User: My target is a conserved protein of the DIM6/NTAB family from Rhodobacterales.

Target sequence: MTTPTSFDERAFRDALGRFATGVTIVTCNGPDGPMGITANSFASLSLDPPLVLWSPAKSSRRYEAFVNATEFAIHVASYDQLDLCRDFAKSAGGSSDTDWKQAATGCPYLEGGVARFMCKQHATFDGGDHTIIVGKVIDFQATEGSSLIFSNGKYVAG

Starting antibody Fv, with heavy (HC) and light (LC) chains each numbered sequentially: VH: EVQLVQSGAEVKKPGSSVKVSCKASGGSFRRYAISWVRQAPGQGLEWMGGIIPRSGITNYAQKFQGRVTITADESTSTAYMELSSLRSEDTAVYYCARDNNYTGVIDIWGQGTLVTVSS VL: NFMLTQPHSVSESPGKTVTISCTRSSGDIENYYVYWYQQRPGSAPTTVIYRDNKRPSGVPDRFSGSIDSSSNSASLTISGLKTEDEADYYCQSLDLDIDIHVFGGGTKLTVL

Predicted starting complex, target first:
């Protein structure tokens, strides 16, 4: 339900922020090298086939790389990765210290965190000012640790 | 070494348009974004907008929305900024600047193009 | 959108230290990179600090940048001030996800 001219956009964003989420870093090969983006739009979608989704904003400089990527990796951040998540909010390449790994397929990924999903792009759907990207999970792992949580515009420990 | 070379100074009448070019030499636009920044006499730097040449995506400062058009020609490594409905307060030096597509860091500036708007 | 506010002018003697502030009006400054540019009269700007506190090659180590989250501001510090440092200085920030650049209003540094 969207009536843009009748909505208080700040109030709407505040209401959306009441829903606590994990925090992810999504990675793919970009035109200028491996790139990443910190996002909290991750959701599971299906167990059979194994599908997940996330949604980049169309206004983002990183949008074209992700919407056109045939493969990408989704990393569920641990609490001790707060600085890494801030790096990928601020920049597509991370920092000079970012330790990029490469899957056999060439897809870039990062070590650490509490889970990782290696994905092939399955479908995209228009989401207004975002695009929904559905990934088919081709490999995953999970590791024990405290998740990084985003709630009311703040990062907290899970 | 990459340099941004801009077209020469222009004198324009109120109500007309100006189109300033910005050519990259010794490099490519494809991995970068191009921003346009102006500076009126004695004033500060003011971002007008930019383009990501690889994708064609443009973005404009609200103040200039509707009057500015930014384009790029990848085959010639040249970006363009056209400002329409010129007024005397548009008298300024217009800079193009290359920024890193990953971070938005402006690393190379053109030499500037003076546009004078007078009746 | 947000604004970046700088003092209009600062002055100091050669050999001393000057600090130029850049205060962000909305959004936590620690979630965005800040950049600093030097502009001498008649010249295009040049970068002196990128990514909050890093210096490009060729910029003297007496130039440094810092972030103060409590005041939501960035600072450019120039120690061992030289007459050649007399210039206008601008801070700038970018939000990659909305692709908007904002410059501060600029600070004229006078070296007396």
């Amino acid at each position: 339900m969207t009536t843009p001219t009748s909505f208080d956009e700040r109030a709407f964003r505040d209401a959306l922020g009441r829903f606590a989420t994990g925090v992810t870093i999504v990675t793919c090969n970009g035109p200028d090298g491996p790139m990443g983006i910190t996002a909290n739009s991750f959701a599971s979608l299906s167990l059979d086939p194994p599908l997940v989704l996330w949604s980049p904003a169309k206004s983002s400089r990183r949008y074209e790389a992700f919407v056109n990527a045939t493969e990408f990796a989704i990393h569920v951040a641990s609490y001790d990765q707060l600085d890494l998540c801030r790096d990928f909010a601020k920049s597509a390449g991370g920092s000079s210290d970012t330790d990029w790994k490469q899957a056999a397929t060439g897809c870039p990924y990062l070590e650490g965190g509490v889970a990782r999903f290696m994905c092939k792009q399955h479908a995209t759907f228009d989401g207004g000012d975002h695009t929904i990207i559905v990934g088919k999970v081709i490999d995953f792992q999970a590791t024990e640790g405290s998740s990084l949580i985003f709630s009311n515009g703040k990062y907290v420990a899970g | 070494e990459v340099q941004l070379v801009q077209s020469g100074a222009e004198v324009k009448k109120p109500g007309s348009s100006v189109k300033v070019s910005c050519k990259a030499s010794g490099g490519s636009f494809r991995r970068y974004a191009i921003s346009w920044v102006r500076q009126a006499p004695g004033q500060g730097l003011e971002w007008m907008g930019g383009i990501i040449p690889r994708s064609g995506i443009t973005n404009y400062a609200q103040k200039f929305q509707g009057r500015v058009t930014i384009t790029a020609d990848e085959s010639t490594s040249t970006a363009y900024m056209e400002l329409s409905s010129l007024r005397s307060e548009d008298t300024a030096v217009y800079y193009c600047a290359r920024d890193n597509n990953y971070t938005g860091v402006i690393d190379i500036w053109g030499q500037g193009t003076l546009v004078t708007v007078s009746s | 959108n947000f604004m970046l506010t700088q003092p209009h002018s600062v002055s100091e003697s050669p050999g001393k230290t000057v600090t130029i502030s850049c205060t962000r009006s909305s959004g936590d400054i620690e979630n965005y990179y800040v950049y600093w540019y030097q502009q001498r009269p008649g010249s295009a700007p040049t970068t002196v600090i990128y990514r909050d506190n890093k210096r490009p090659s060729g910029v003297p180590d007496r130039f440094s940048g810092s972030i103060d989250s409590s005041s939501n501001s960035a600072s450019l510090t120039i120690s061992g001030l030289k007459t050649e440092d007399e210039a206008d200085y601008y801070c700038q920030s970018l939000d990659l996800d909305i692709d908007i650049h904002v410059f501060g209003g600029g600070t004229k540094l006078t070296v007396l």

Expert: None of these binders has been made or tested, so every structure and binding effect is a prediction.

User: Would ordering LC Y33I with LC L96I give me a better binder than I have now?

Expert: No, a worse one is predicted. In the parent, LC Y33 in CDR-L1 rests on target K90, while LC L96 in CDR-L3 touches target R61, K90 and S91 and shares a backbone hydrogen bond with R61. The variant has no reliable placement, and neither mutation can be blamed alone.

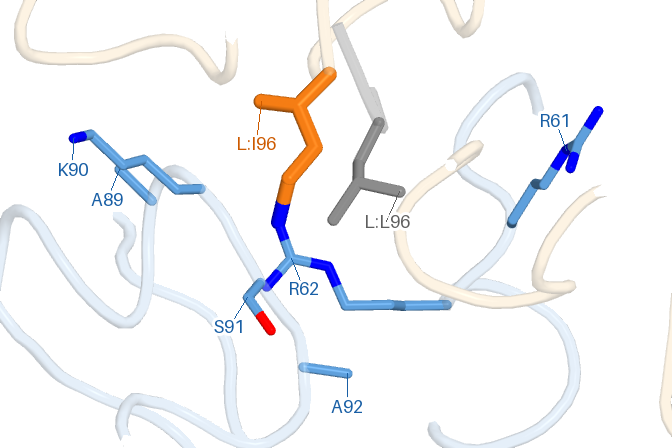
LC L96I near target R61, K90 and S91, with the old side chain gray, the new one orange and target residues blue. Here and below, any dashes link polar atoms that lie close in one sampled model; some don't hold up in repeat predictions, and the text doesn't count them.

User: Does LC L96V alone compromise recognition of the target?

Expert: Yes, predicted recognition suffers badly. The new contacts are uncertain, but valine is shorter and branches closer to the backbone, so it probably cannot fill leucine's place against target R61, K90 and S91.

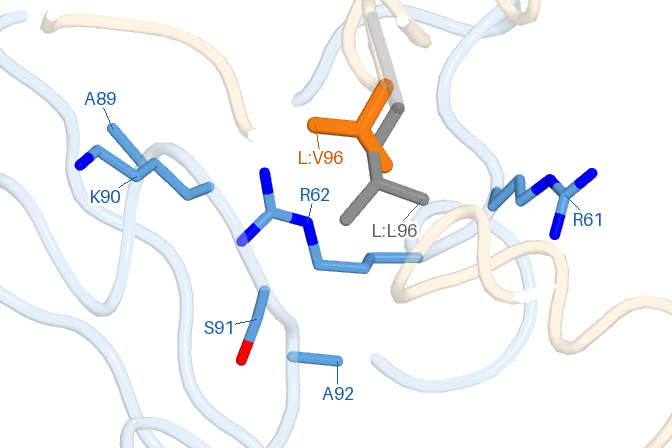
LC L96V, laid onto the parent's pose, near target R61, K90 and S91.

User: Hypothetically, would HC N100D with LC D97G make binding worse or better?

Expert: Far worse, by prediction. The backbone of HC N100 in CDR-H3 hydrogen-bonds to target R61. LC D97 in CDR-L3 hydrogen-bonds to target loop residues S59 and S60 and forms a salt bridge with R62. No dependable structure emerges, though losing that charge pair may contribute.

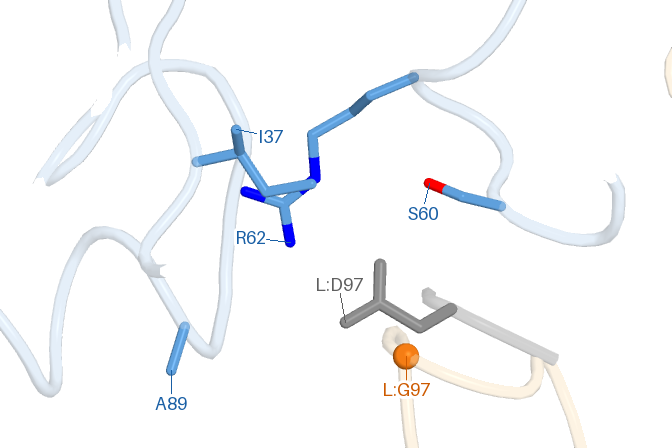
LC D97G beside target S60 and R62.

User: Would I get a better binder by ordering HC D99E with HC Y102I?

Expert: No, expect a much worse one. In CDR-H3, HC D99 pairs with target R61, while HC Y102 lies against target D32, G33, A92 and G93 and hydrogen-bonds to the target backbone. The new arrangement is unresolved, but isoleucine lacks tyrosine's ring and hydroxyl, and glutamate may misplace the charge.

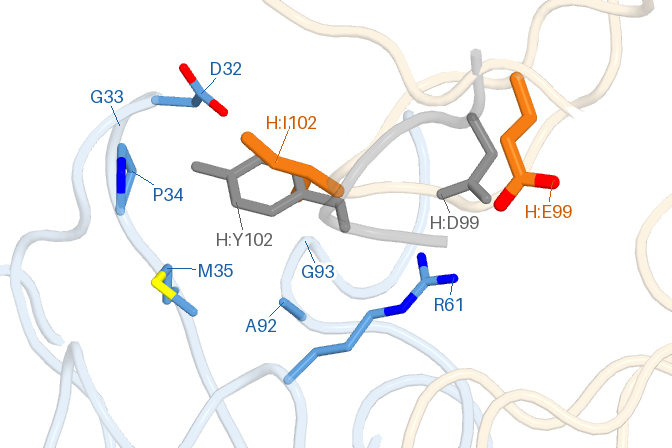
HC Y102I and HC D99E among target D32, G33, R61 and A92.

User: Does HC R54V with LC N31D compromise recognition?

Expert: No, predicted recognition is about the same, and the parent stays. HC V54 in CDR-H2 loses arginine's contact with target P31, while LC D31 in CDR-L1 turns a hydrogen bond with target R86 into a salt bridge. The effects may cancel, or both may be small.

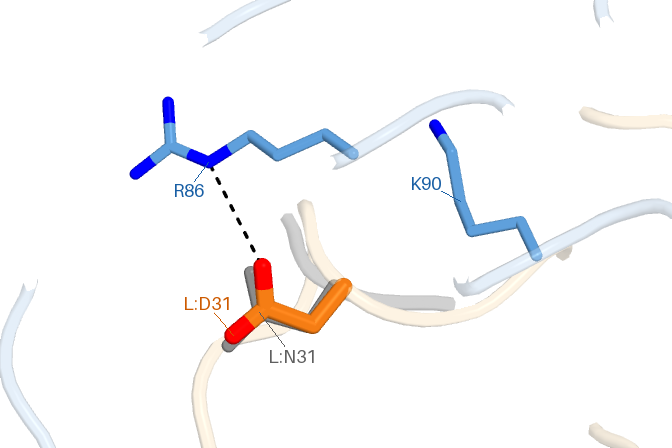
LC N31D near target R86 and K90.

User: Would LC L96S with LC D97M make binding worse or better?

Expert: Much worse, the predictions say. The variant cannot be placed with confidence, but serine presumably gives up leucine's packing on target R61, K90 and S91, and methionine has no charge to offer target R62.

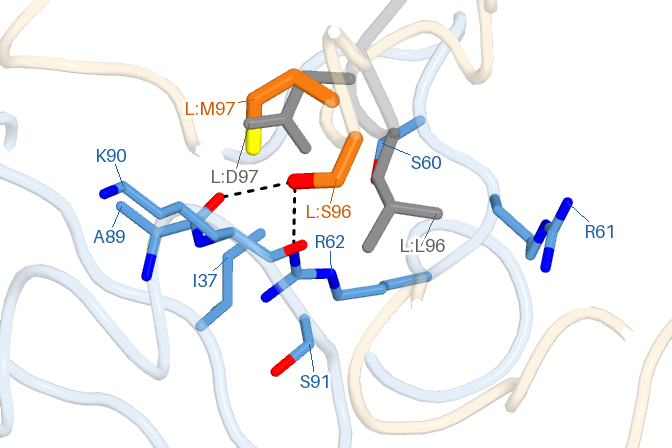
LC L96S and LC D97M beside target S60, R61, R62 and K90.

User: Would ordering HC I57Y with LC Y33E improve on the parent?

Expert: No, the modelled binding is worse. In the parent, HC I57 in CDR-H2 touches target E64, and LC Y33 touches target K90. Glutamate could in principle pair with that lysine, but without a trustworthy pose the contacts leave the cause open.

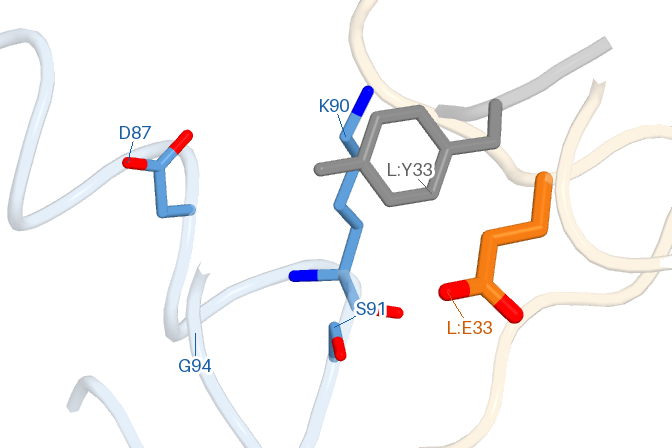
LC Y33E near target D87, K90 and S91.

User: Is recognition compromised by HC Y102I with LC D52E?

Expert: Yes, it is predicted to weaken. LC D52 in CDR-L2 only grazes target K90, so losing the broad contact of HC Y102 with the target loops seems the likelier cause. However, that mutation is not isolated, and the new contacts are unclear.

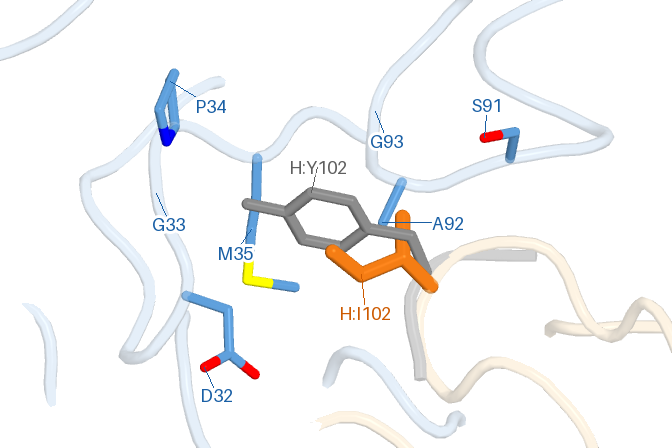
HC Y102I among target D32, G33, P34, A92 and G93.

User: Hypothetically, would HC R31N with LC L94F make binding worse or better?

Expert: Better, by prediction, and this variant becomes the parent. HC N31 in CDR-H1 still touches target D32, though without arginine's salt bridge. In CDR-L3, LC F94 presses against target R61, which leucine scarcely reaches, and LC L96 gains contact with target R62. Aromatic rings suit arginine's flat charged group, which may explain the gain, but the mutations are not separated.

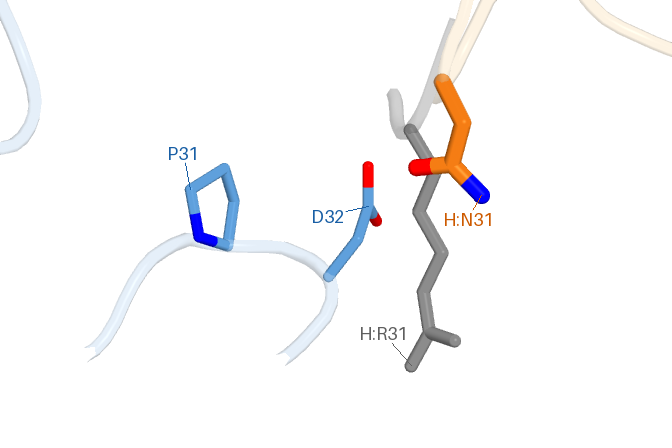
HC R31N beside target P31 and D32.

User: Would ordering LC F94W give me a better binder than this parent?

Expert: No, a worse one is expected. Phenylalanine fits against target R61, whereas the tryptophan variant finds no convincing placement. Its larger ring system may crowd the site.

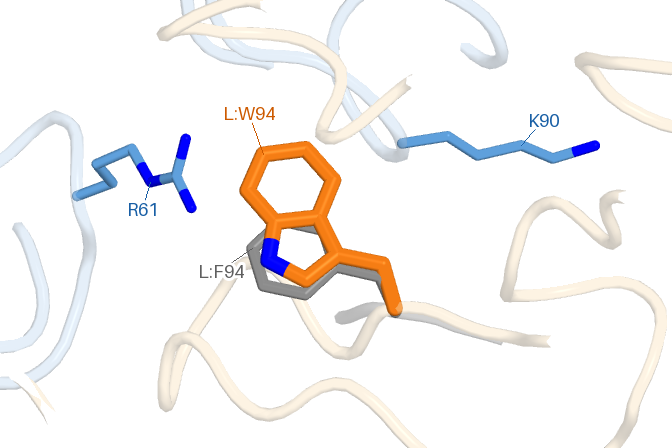
LC F94W near target R61 and K90.

User: Does LC D99R compromise recognition?

Expert: Yes, severely, according to the predictions. LC D99 in CDR-L3 lies against target R61 and forms a salt bridge with it. The new geometry is uncertain, but reversing the charge probably turns attraction into repulsion.

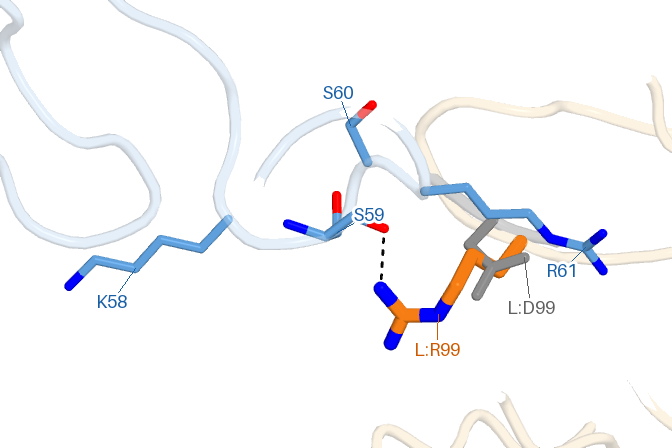
LC D99R beside target K58, S59, S60 and R61.

User: Would LC D97I leave binding worse or better?

Expert: Far worse, as computed. No clear binding mode emerges, but isoleucine cannot keep aspartate's salt bridge to target R62 and may disturb the hydrogen bonds to S59 and S60. The glycine and methionine variants are consistent with a need for that acid.

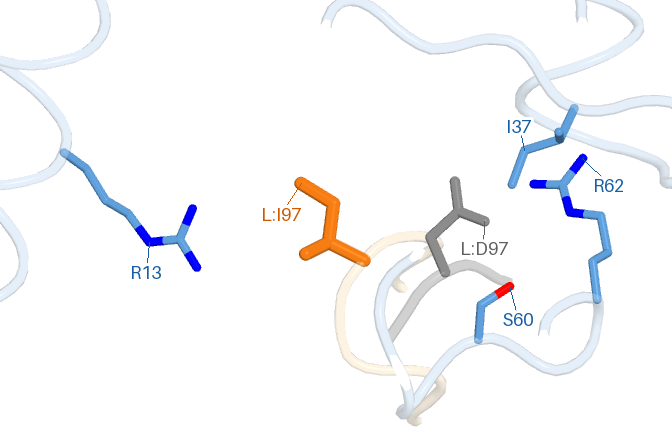
LC D97I, laid onto the parent's pose, near target I37, S60 and R62.

User: If I order LC N31W, do I get a better binder?

Expert: Yes, a far better one is predicted, and it becomes the parent. Asparagine only hydrogen-bonds to target R86. Tryptophan spreads across target helix residues L82, C85, R86 and A89 and reaches Y155 on a strand. Burying this largely nonpolar surface probably supplies what asparagine and aspartate cannot.

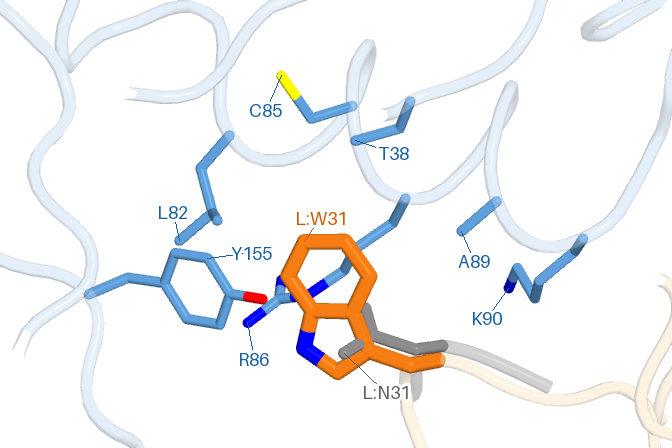
LC N31W among target L82, C85, R86, A89 and Y155.

User: Does HC N31R with HC T103D compromise recognition?

Expert: No, predicted recognition improves, and both mutations carry forward. The restored HC R31 touches target D32 without asparagine's hydrogen bond. In CDR-H3, HC D103 settles against target S91, where threonine only brushes K90 and S91. The HC N101 backbone gains a hydrogen bond to target R61 and HC Y102 gains packing on target G33, while LC D97 loses a hydrogen bond to target S60. Neither mutation can take sole credit.

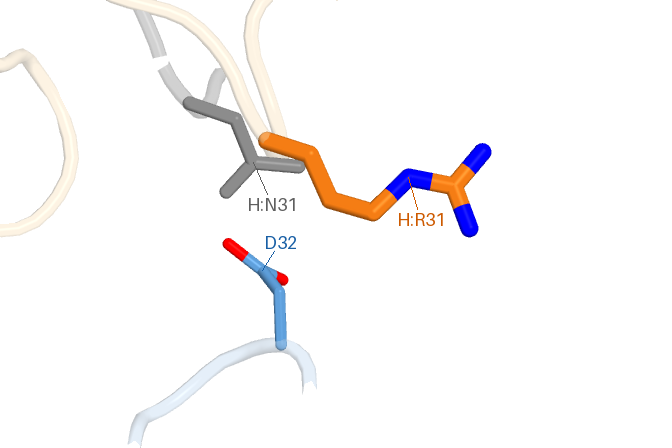
HC N31R beside target D32.

User: Hypothetically, would HC D99R make binding worse or better?

Expert: Far worse, by prediction, so the parent stays. The salt bridge with target R61 gives way to neighboring positive charges, which likely repel. HC N101 also loses its bond to R61, and HC Y102 its packing on target G33 and M35. Regained hydrogen bonds to target P34 and S60 apparently do not compensate.

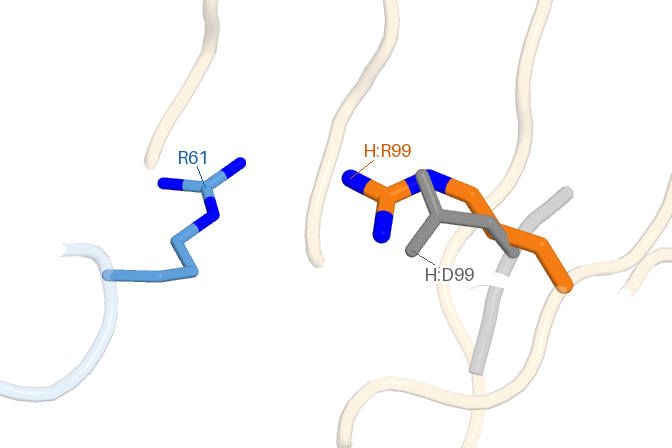
HC D99R beside target R61.

User: Which design comes out best, and what does this target want?

Expert: The best carries LC N31W, LC L94F and HC T103D, and is predicted to bind far better than the start.

Its sequence: VH: EVQLVQSGAEVKKPGSSVKVSCKASGGSFRRYAISWVRQAPGQGLEWMGGIIPRSGITNYAQKFQGRVTITADESTSTAYMELSSLRSEDTAVYYCARDNNYDGVIDIWGQGTLVTVSS VL: NFMLTQPHSVSESPGKTVTISCTRSSGDIEWYYVYWYQQRPGSAPTTVIYRDNKRPSGVPDRFSGSIDSSSNSASLTISGLKTEDEADYYCQSFDLDIDIHVFGGGTKLTVL

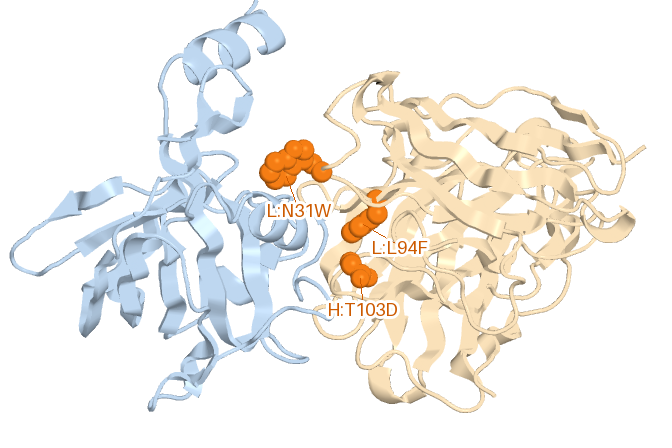
The whole final complex, with the target pale blue, the binder pale orange and side chains that differ from the start as orange spheres.

The predictions favor acids facing the target's arginines: HC D99 and LC D99 at R61, and LC D97 at R62. Around them, they favor leucine at LC 96 and phenylalanine over tryptophan at LC 94. The clearest single gain comes from tryptophan at LC 31, covering the target patch from L82 to A89 along with Y155. Tyrosine at HC 102 against the target loops, tyrosine at LC 33 against K90 and aspartate at HC 103 against S91 also appear favored, though that evidence comes from paired mutations.

The predictions disfavor positive charges beside target R61, removing the acid at LC 97, and shorter or beta-branched side chains at LC 96.